Side-chain replacements in a minibinder for an integrase DNA-binding domain-containing protein

The binder covers a mixed surface of loops, strands and helices, where exposed aromatic and aliphatic side chains lie among basic residues and backbone groups free to form hydrogen bonds. This surface belongs to an integrase DNA-binding domain-containing protein from an unclassified Magnetospirillum. All structures are computed, and every verdict on binding is a prediction from the modelled interface, not a measurement.

Target sequence: MAKKSAHGEAFLTYFHAKRGVLMSCHEDGVTLYRTPFSNGWKLFARKKADWTIEDWKAAKRRSAEQQPWWAREIRTLPSRATLQRWLEDSMCEATCGADVEHDGYGPGGSPSWLLALHLI

Starting binder sequence: SSSRPLVKLMYRYLVPRLGLDSDGERELLEAYRKMRRKLENAKSPEERERIIDEFFEKFEKRLAQ

Predicted complex (target, then binder):
């Protein structure tokens, strides 16, 4: 029924800026990921057996804290339909939601989604 | 026609993230070209989406490597 029941609750969701993917870290030691082009979440990694769950969770929280400041608030990705529409337009959104040029930045310096996803 | 920019960006998204050797790059390019040809003959938005999904899903698991 509920997908998160199979992996426990997600305790952390963050955008991994270098990889360009959204990560979901779960109480059962599973990390899932997705891209804007994915149909749902996919397995990224499992906690190694010799780690305690507590140390592993702390490591994941540190990984999220190490992302660029503009990535820390990201919890969702633009859809394929949204990306396709932006490619047909002269403008898109920055990660903060502001309307920007494809290679532009929002008022606070957040990159366009196209820059953030390394699509340009 | 309207799908071409998106699928080109999907291809560009995959290349640097897969860490491909020359055989893998050839495999990806061949799959991309095949997907493009299927899209030319697609008869509905739903068929186009399915064709694109098949292409991306073929390589998506490698993104975790």
């Amino acid at each position: 029924m509920a997908k998160k029941s199979a992996h426990g609750e997600a305790f952390l969701t963050y955008f991994h800026a270098k990889r360009g993917v959204l990560m979901s870290c779960h109480e059962d030691g599973v990390t899932l990921y997705r891209t804007p082009f994915s149909n749902g979440w996919k397995l990224f990694a499992r906690k190694k057996a010799d780690w305690t769950i507590e140390d592993w969770k702390a490591a994941k929280r540190r990984s999220a804290e190490q992302q660029p400041w503009w990535a820390r608030e990201i919890r969702t990705l633009p859809s394929r339909a949204t990306l396709q529409r932006w490619l047909e337009d002269s403008m898109c959104e920055a990660t903060c939601g502001a309307d920007v040029e494809h290679d532009g930045y929002g008022p606070g310096g957040s990159p366009s989604w196209l820059l953030a996803l390394h699509l340009i | 026609s309207s799908s071409r920019p998106l699928v080109k960006l999907m291809y560009r998204y995959l290349v640097p993230r897969l860490g491909l050797d020359s055989d893998g790059e050839r495999e990806l390019l061949e799959a991309y070209r095949k997907m493009r040809r299927k899209l030319e003959n697609a008869k509905s938005p739903e068929e186009r989406e399915r064709i694109i999904d098949e292409f991306f899903e073929k390589f998506e698991k490698r993104l975790a490597q």

The binder has 65 residues and meets the target with helices 1 and 3. Each trial alters the working design, meaning the best binder so far.

Trial 1. The binder receives L9K, Y13L and A64S. L9 packs against target L87 and L119, and A64 against target Y33 and F44, while Y13 lies on target T35, F37 and L119 and hydrogen bonds to the G20 backbone. The predicted outcome for binding is a large decline. No reliable pose emerges. Plausibly, lysine and serine suit these nonpolar contacts poorly, and leucine cannot supply the tyrosine's hydrogen bond.

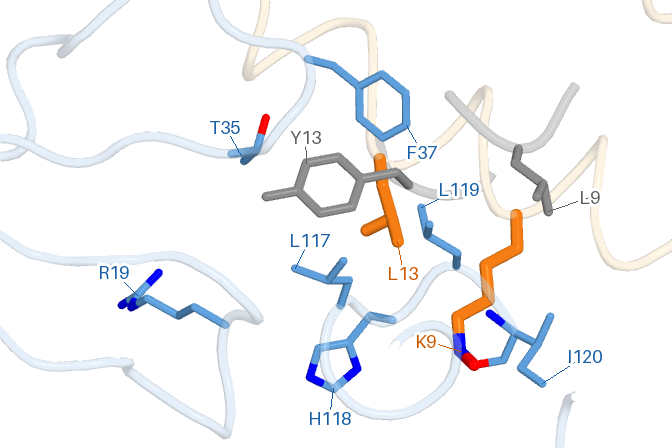
Y13L and L9K near target T35, F37 and L119, with old side chains gray, new ones orange and target residues blue. Here and below, any dashes link polar atoms that lie close in one sampled model; the text goes by what most predictions agree on, which may be fewer bonds.

Trial 2. L6F, Y13R and E60D alter both contacting helices. L6 touches target F37 and R80, Y13 reaches target G20, and E60 hydrogen bonds to target S38 and Y33 and packs against K42. The predicted affinity trails that of the working design by a wide margin. The binder's placement is uncertain. Arginine may be a poor substitute for a ring among hydrophobic neighbors, and aspartate may fall short of target S38.

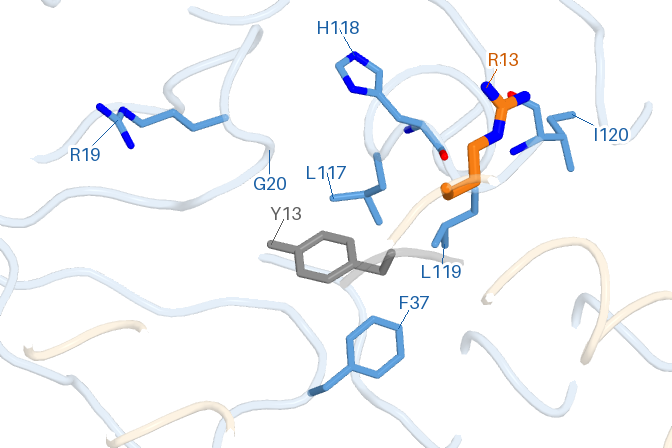
Y13R, laid onto the earlier pose, near target G20, F37 and L119.

Trial 3. L9Q, E60Q and L63V replace the leucine on target L87 and L119, the glutamate beside target S38 and K42, and the leucine on target Y33. For this variant, the computed strength of binding shrinks sharply. The model settles on no dependable pose. Added polarity at 9, lost charge near target K42 and shorter reach at 63 could each contribute.

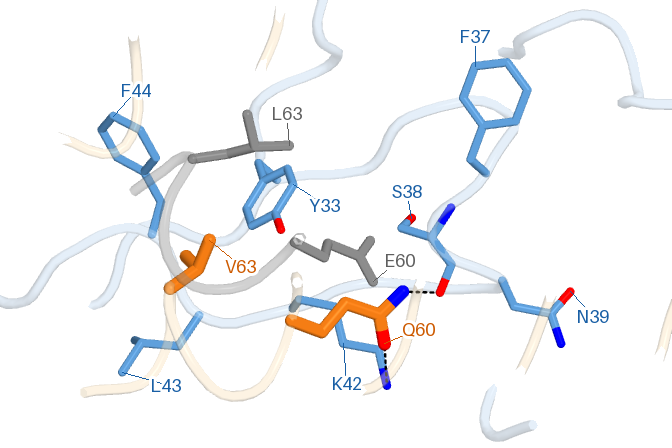
E60Q and L63V near target Y33, S38 and K42.

Trial 4. L6Q and Y13L change two helix 1 residues that both touch target F37, with L6 also meeting target R80 and Y13 bonding to target G20. With this pair, the binder is predicted to grip the target far less well. No trustworthy pose remains. Y13L recurs from trial 1, suggesting that the ring and hydroxyl matter, although L6Q may share responsibility.

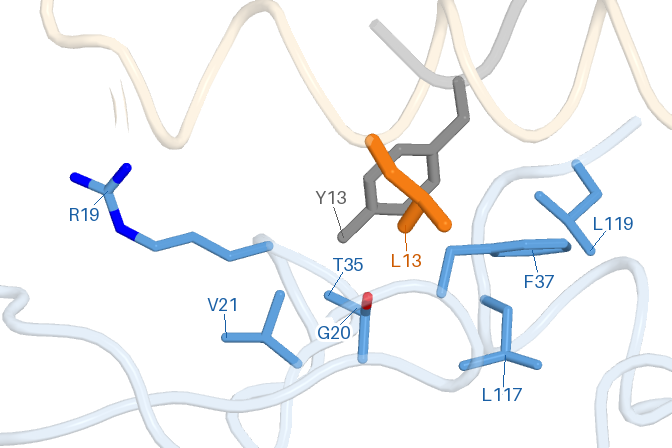
Y13L near target G20, T35, F37 and L119.

Trial 5. F56M, E57L and L63Y all fall in helix 3. F56 packs on target T35 and F37, E57 grazes target N39, and L63 rests on target Y33. Under these replacements, modelled binding is much worse. The complex is too uncertain to show new contacts. A flexible methionine may cover target F37 less well than a flat ring, but the three effects cannot be separated.

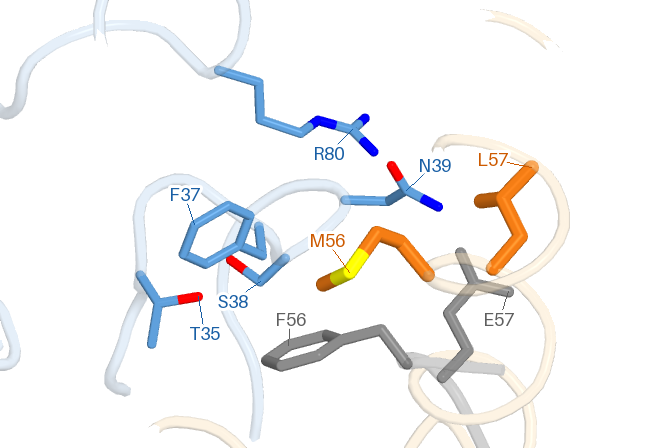
F56M and E57L near target T35, F37 and N39.

Trial 6. P5A in helix 1 joins S22P and K34E in helix 2. None of the original residues contacts the target steadily. Incorporating them is predicted to boost affinity greatly, and all three enter the working design. A5 only brushes target L87, and P22 and E34 make no steady contact, so contacts do not explain the gain. An effect on the binder's own fold is possible, since alanine favors a helix more than proline does.

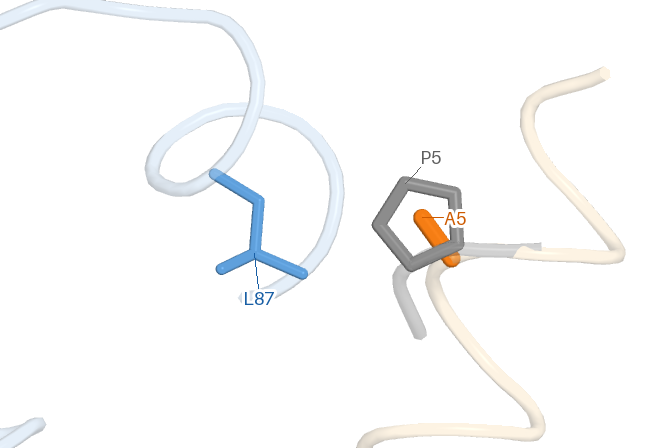
P5A near target L87.

Trial 7. The binder receives Y13L, R17D and F56I. Y13 and F56 both pack on target T35 and F37, and R17 hydrogen bonds to the backbone of target R19 and L117. The computed outcome for binding is a steep decline. No credible pose is found. Losing both rings probably weakens packing on target F37, and aspartate cannot donate hydrogen bonds as arginine does.

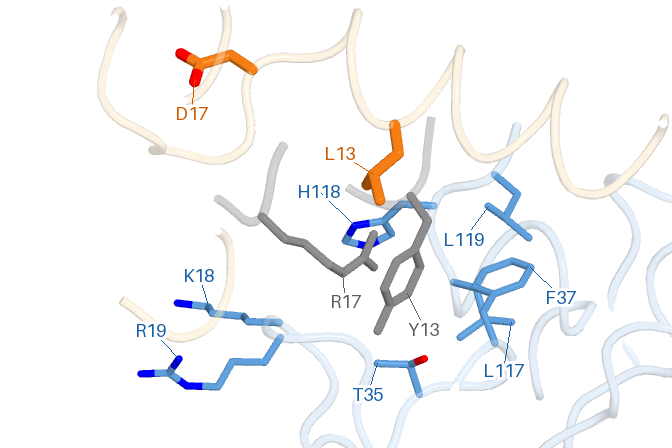
Y13L and R17D, laid onto the earlier pose, near target R19, F37 and L117.

Trial 8. L6I and R17N change both ends of helix 1. L6 now packs on target F37, R80 and Q84, and R17 bridges the backbone of target R19 and L117. The expected affinity falls far below that of the working design. Without a reliable pose, contacts offer no explanation. The result speaks to this pair in this sequence, not to either residue alone.

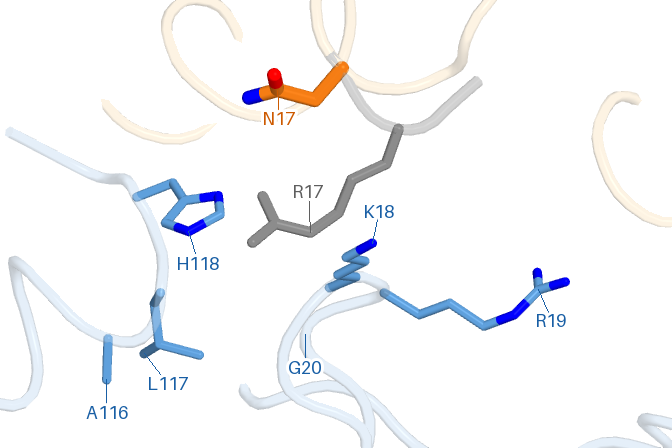
R17N, laid onto the earlier pose, near target R19, L117 and H118.

Trial 9. F56L, E60R and K61H alter helix 3, where F56 covers target T35 and F37, E60 meets target S38 and K42, and K61 lightly touches target Y33. For this variant, predicted binding strength drops heavily. Its position on the target is unresolved. Arginine would put positive charge beside target K42, a likely penalty on top of the ring lost at 56.

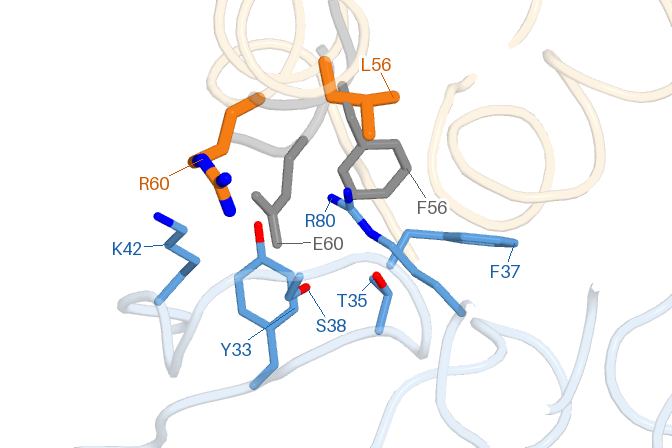
E60R and F56L, laid onto the earlier pose, near target F37, S38 and K42.

Trial 10. S3L, M10Y and R17W lie along helix 1. S3 skims target Q84, M10 packs on target F37 and R80, and R17 bonds to the backbone of target R19 and L117. With these, the modelled binder holds the target far more weakly. It adopts no convincing pose. Two large, rigid rings may fit badly where flexible chains lay.

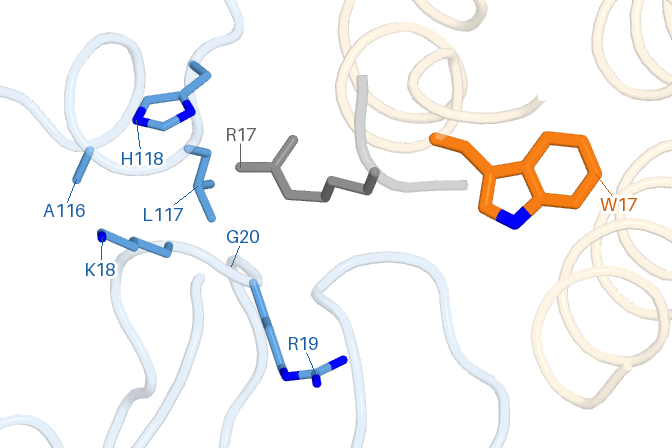
R17W, laid onto the earlier pose, near target R19, L117 and H118.

Trial 11. F56S, E60S and A64T run along one face of helix 3, whose original residues meet target F37, S38 and F44, respectively. Under these replacements, predicted binding is far worse. The docking is again uncertain. The serines probably remove too much packing surface, and threonine may crowd target Y33 and F44.

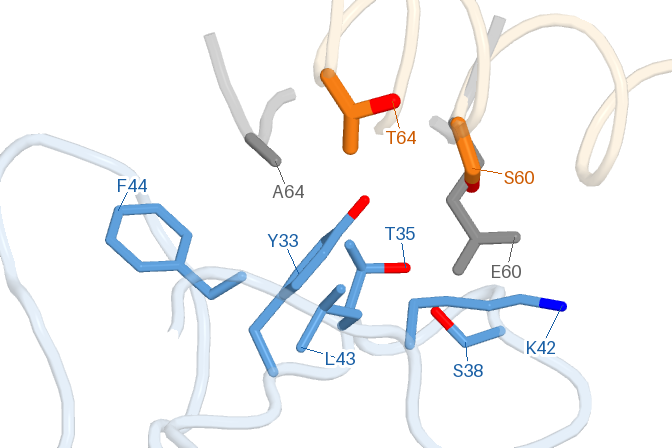
E60S and A64T, laid onto the earlier pose, near target Y33, S38, K42 and F44.

Trial 12. P16N and R17N change neighbors at the end of helix 1. P16 has no steady target contact, while R17 bonds to the backbone of target R19 and L117. Incorporating the pair is predicted to raise affinity, and both are carried forward. N16 hydrogen bonds to the target H118 backbone, N17 bonds to target H118 and the L117 backbone, and both pack on H118. Binder R12 also gains contact with target L119, while Y13 loses target P36. Because R17N also appears in trial 8, its value seems to depend on context, perhaps on removal of the adjacent proline.

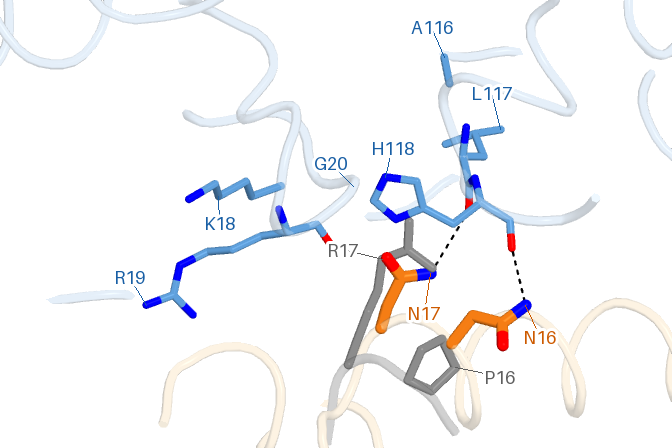
R17N and P16N near target L117 and H118.

Trial 13. The binder receives Y13N, N16Q and Q65E. Y13 bonds to target G20 and packs on F37, N16 bonds to target H118, and the terminal Q65 grazes target R19. The predicted outcome for binding is a severe decline. No pose is dependable. Asparagine probably cannot fill the space of the tyrosine ring, and glutamine may overreach at 16.

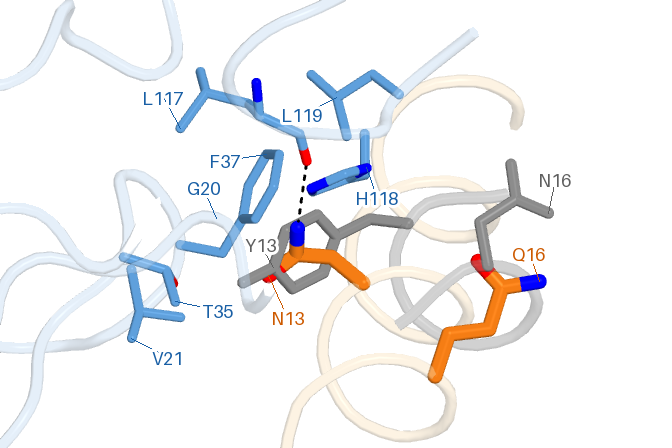
Y13N and N16Q near target G20, F37 and H118.

Trial 14. M10R, I52L and L63W replace the methionine on target F37 and R80, an isoleucine just touching target R80, and the leucine on target Y33. The computed affinity lies far behind that of the working design. W63 spreads over target V21, Y33 and T35 but lacks the backbone bond from L63 to target R19, and L52 makes no steady contact. R10 keeps target F37 yet sits close to target R80, while binder L6 loses target F37 and Q84. Repulsion between the arginines may outweigh the added packing.

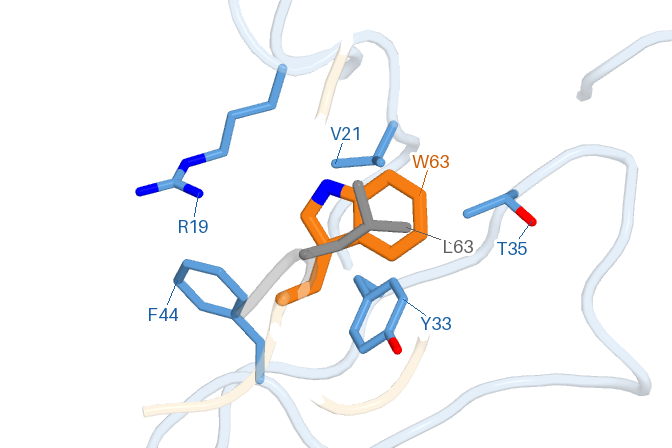
L63W near target V21, Y33 and T35.

Trial 15. L6N and M10V change two helix 1 residues that both pack on target F37 and R80, with L6 also on Q84. For this variant, the modelled strength of binding shrinks. N6 retains only target Q84, adding a backbone hydrogen bond, and V10 retains only target F37. Binder E49 gains a salt bridge to target R80, while S2 loses its bond to target Q84. The new polar contacts apparently do not repay the lost nonpolar cover.

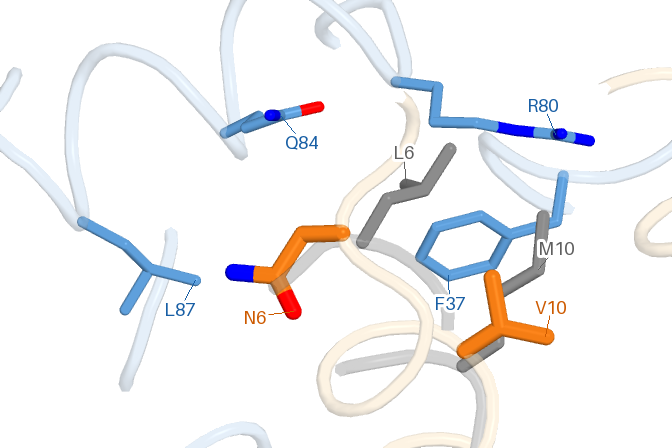
L6N and M10V near target F37, R80 and Q84.

Trial 16. L6I and V7A in helix 1 accompany M35S in helix 2. L6 packs on target F37, R80 and Q84, whereas V7 and M35 have no steady target contact. With these, the binder is predicted to grip the target better, and all three are kept. I6 holds target R80 and Q84 but leaves F37, binder A5 gains target Q84, and binder R12 loses target L119. These shifts do not clearly explain the gain, and no replacement can be credited alone. Isoleucine at 6, also present in trial 8, appears acceptable in this setting.

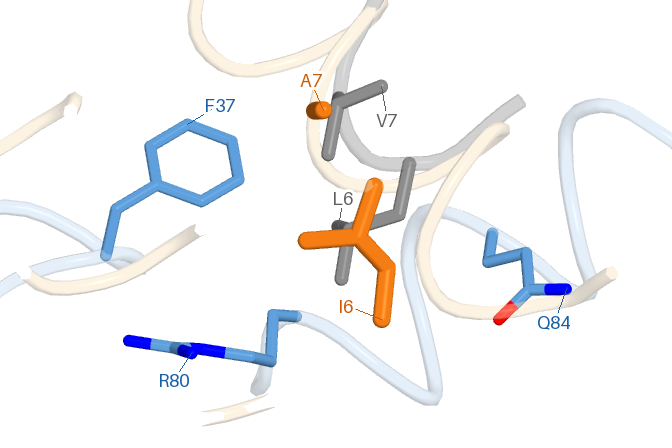
L6I and V7A near target F37, R80 and Q84.

The best design overall comes from trial 16 and carries P5A, L6I, V7A, P16N, R17N, S22P, K34E and M35S. Its interface is modelled with confidence, and its predicted binding far exceeds that of the start.

Final binder sequence: SSSRAIAKLMYRYLVNNLGLDPDGERELLEAYRESRRKLENAKSPEERERIIDEFFEKFEKRLAQ

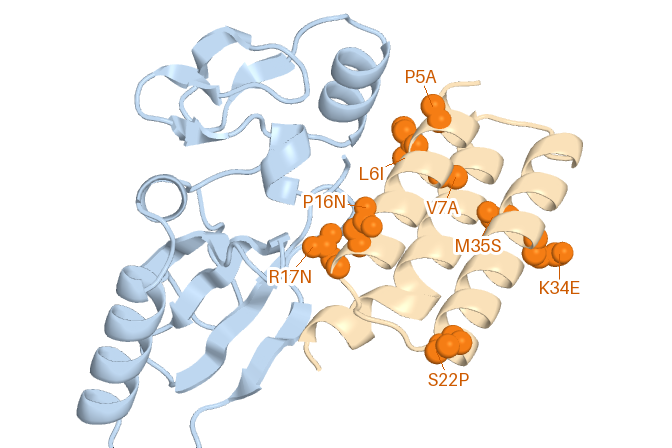
The final complex, with the target pale blue, the binder pale orange and side chains that differ from the start as orange spheres.

The predictions favor nonpolar cover around target F37, supplied by binder L9, M10, Y13 and F56, with L9 extending to target L83, L87 and L119. Tyrosine at 13 adds a bond to the target G20 backbone, and an aliphatic residue at 6 suits target R80 and Q84. Binder L63 and the small A64 fit against target Y33, with A64 also on F44. Around this core, the models favor paired asparagines at 16 and 17 for target L117 and H118, and retain acidic residues at 53 for target R80 and at 60 for target S38 and K42. Replacements away from the interface also feature in predicted gains, for reasons the contacts leave open.

Since every trial combines replacements, the cautions are inferences. The predictions argue against removing the rings at 13 and 56, making 6 or 9 polar, shortening or neutralizing E60, and placing positive charge beside target R80 or K42.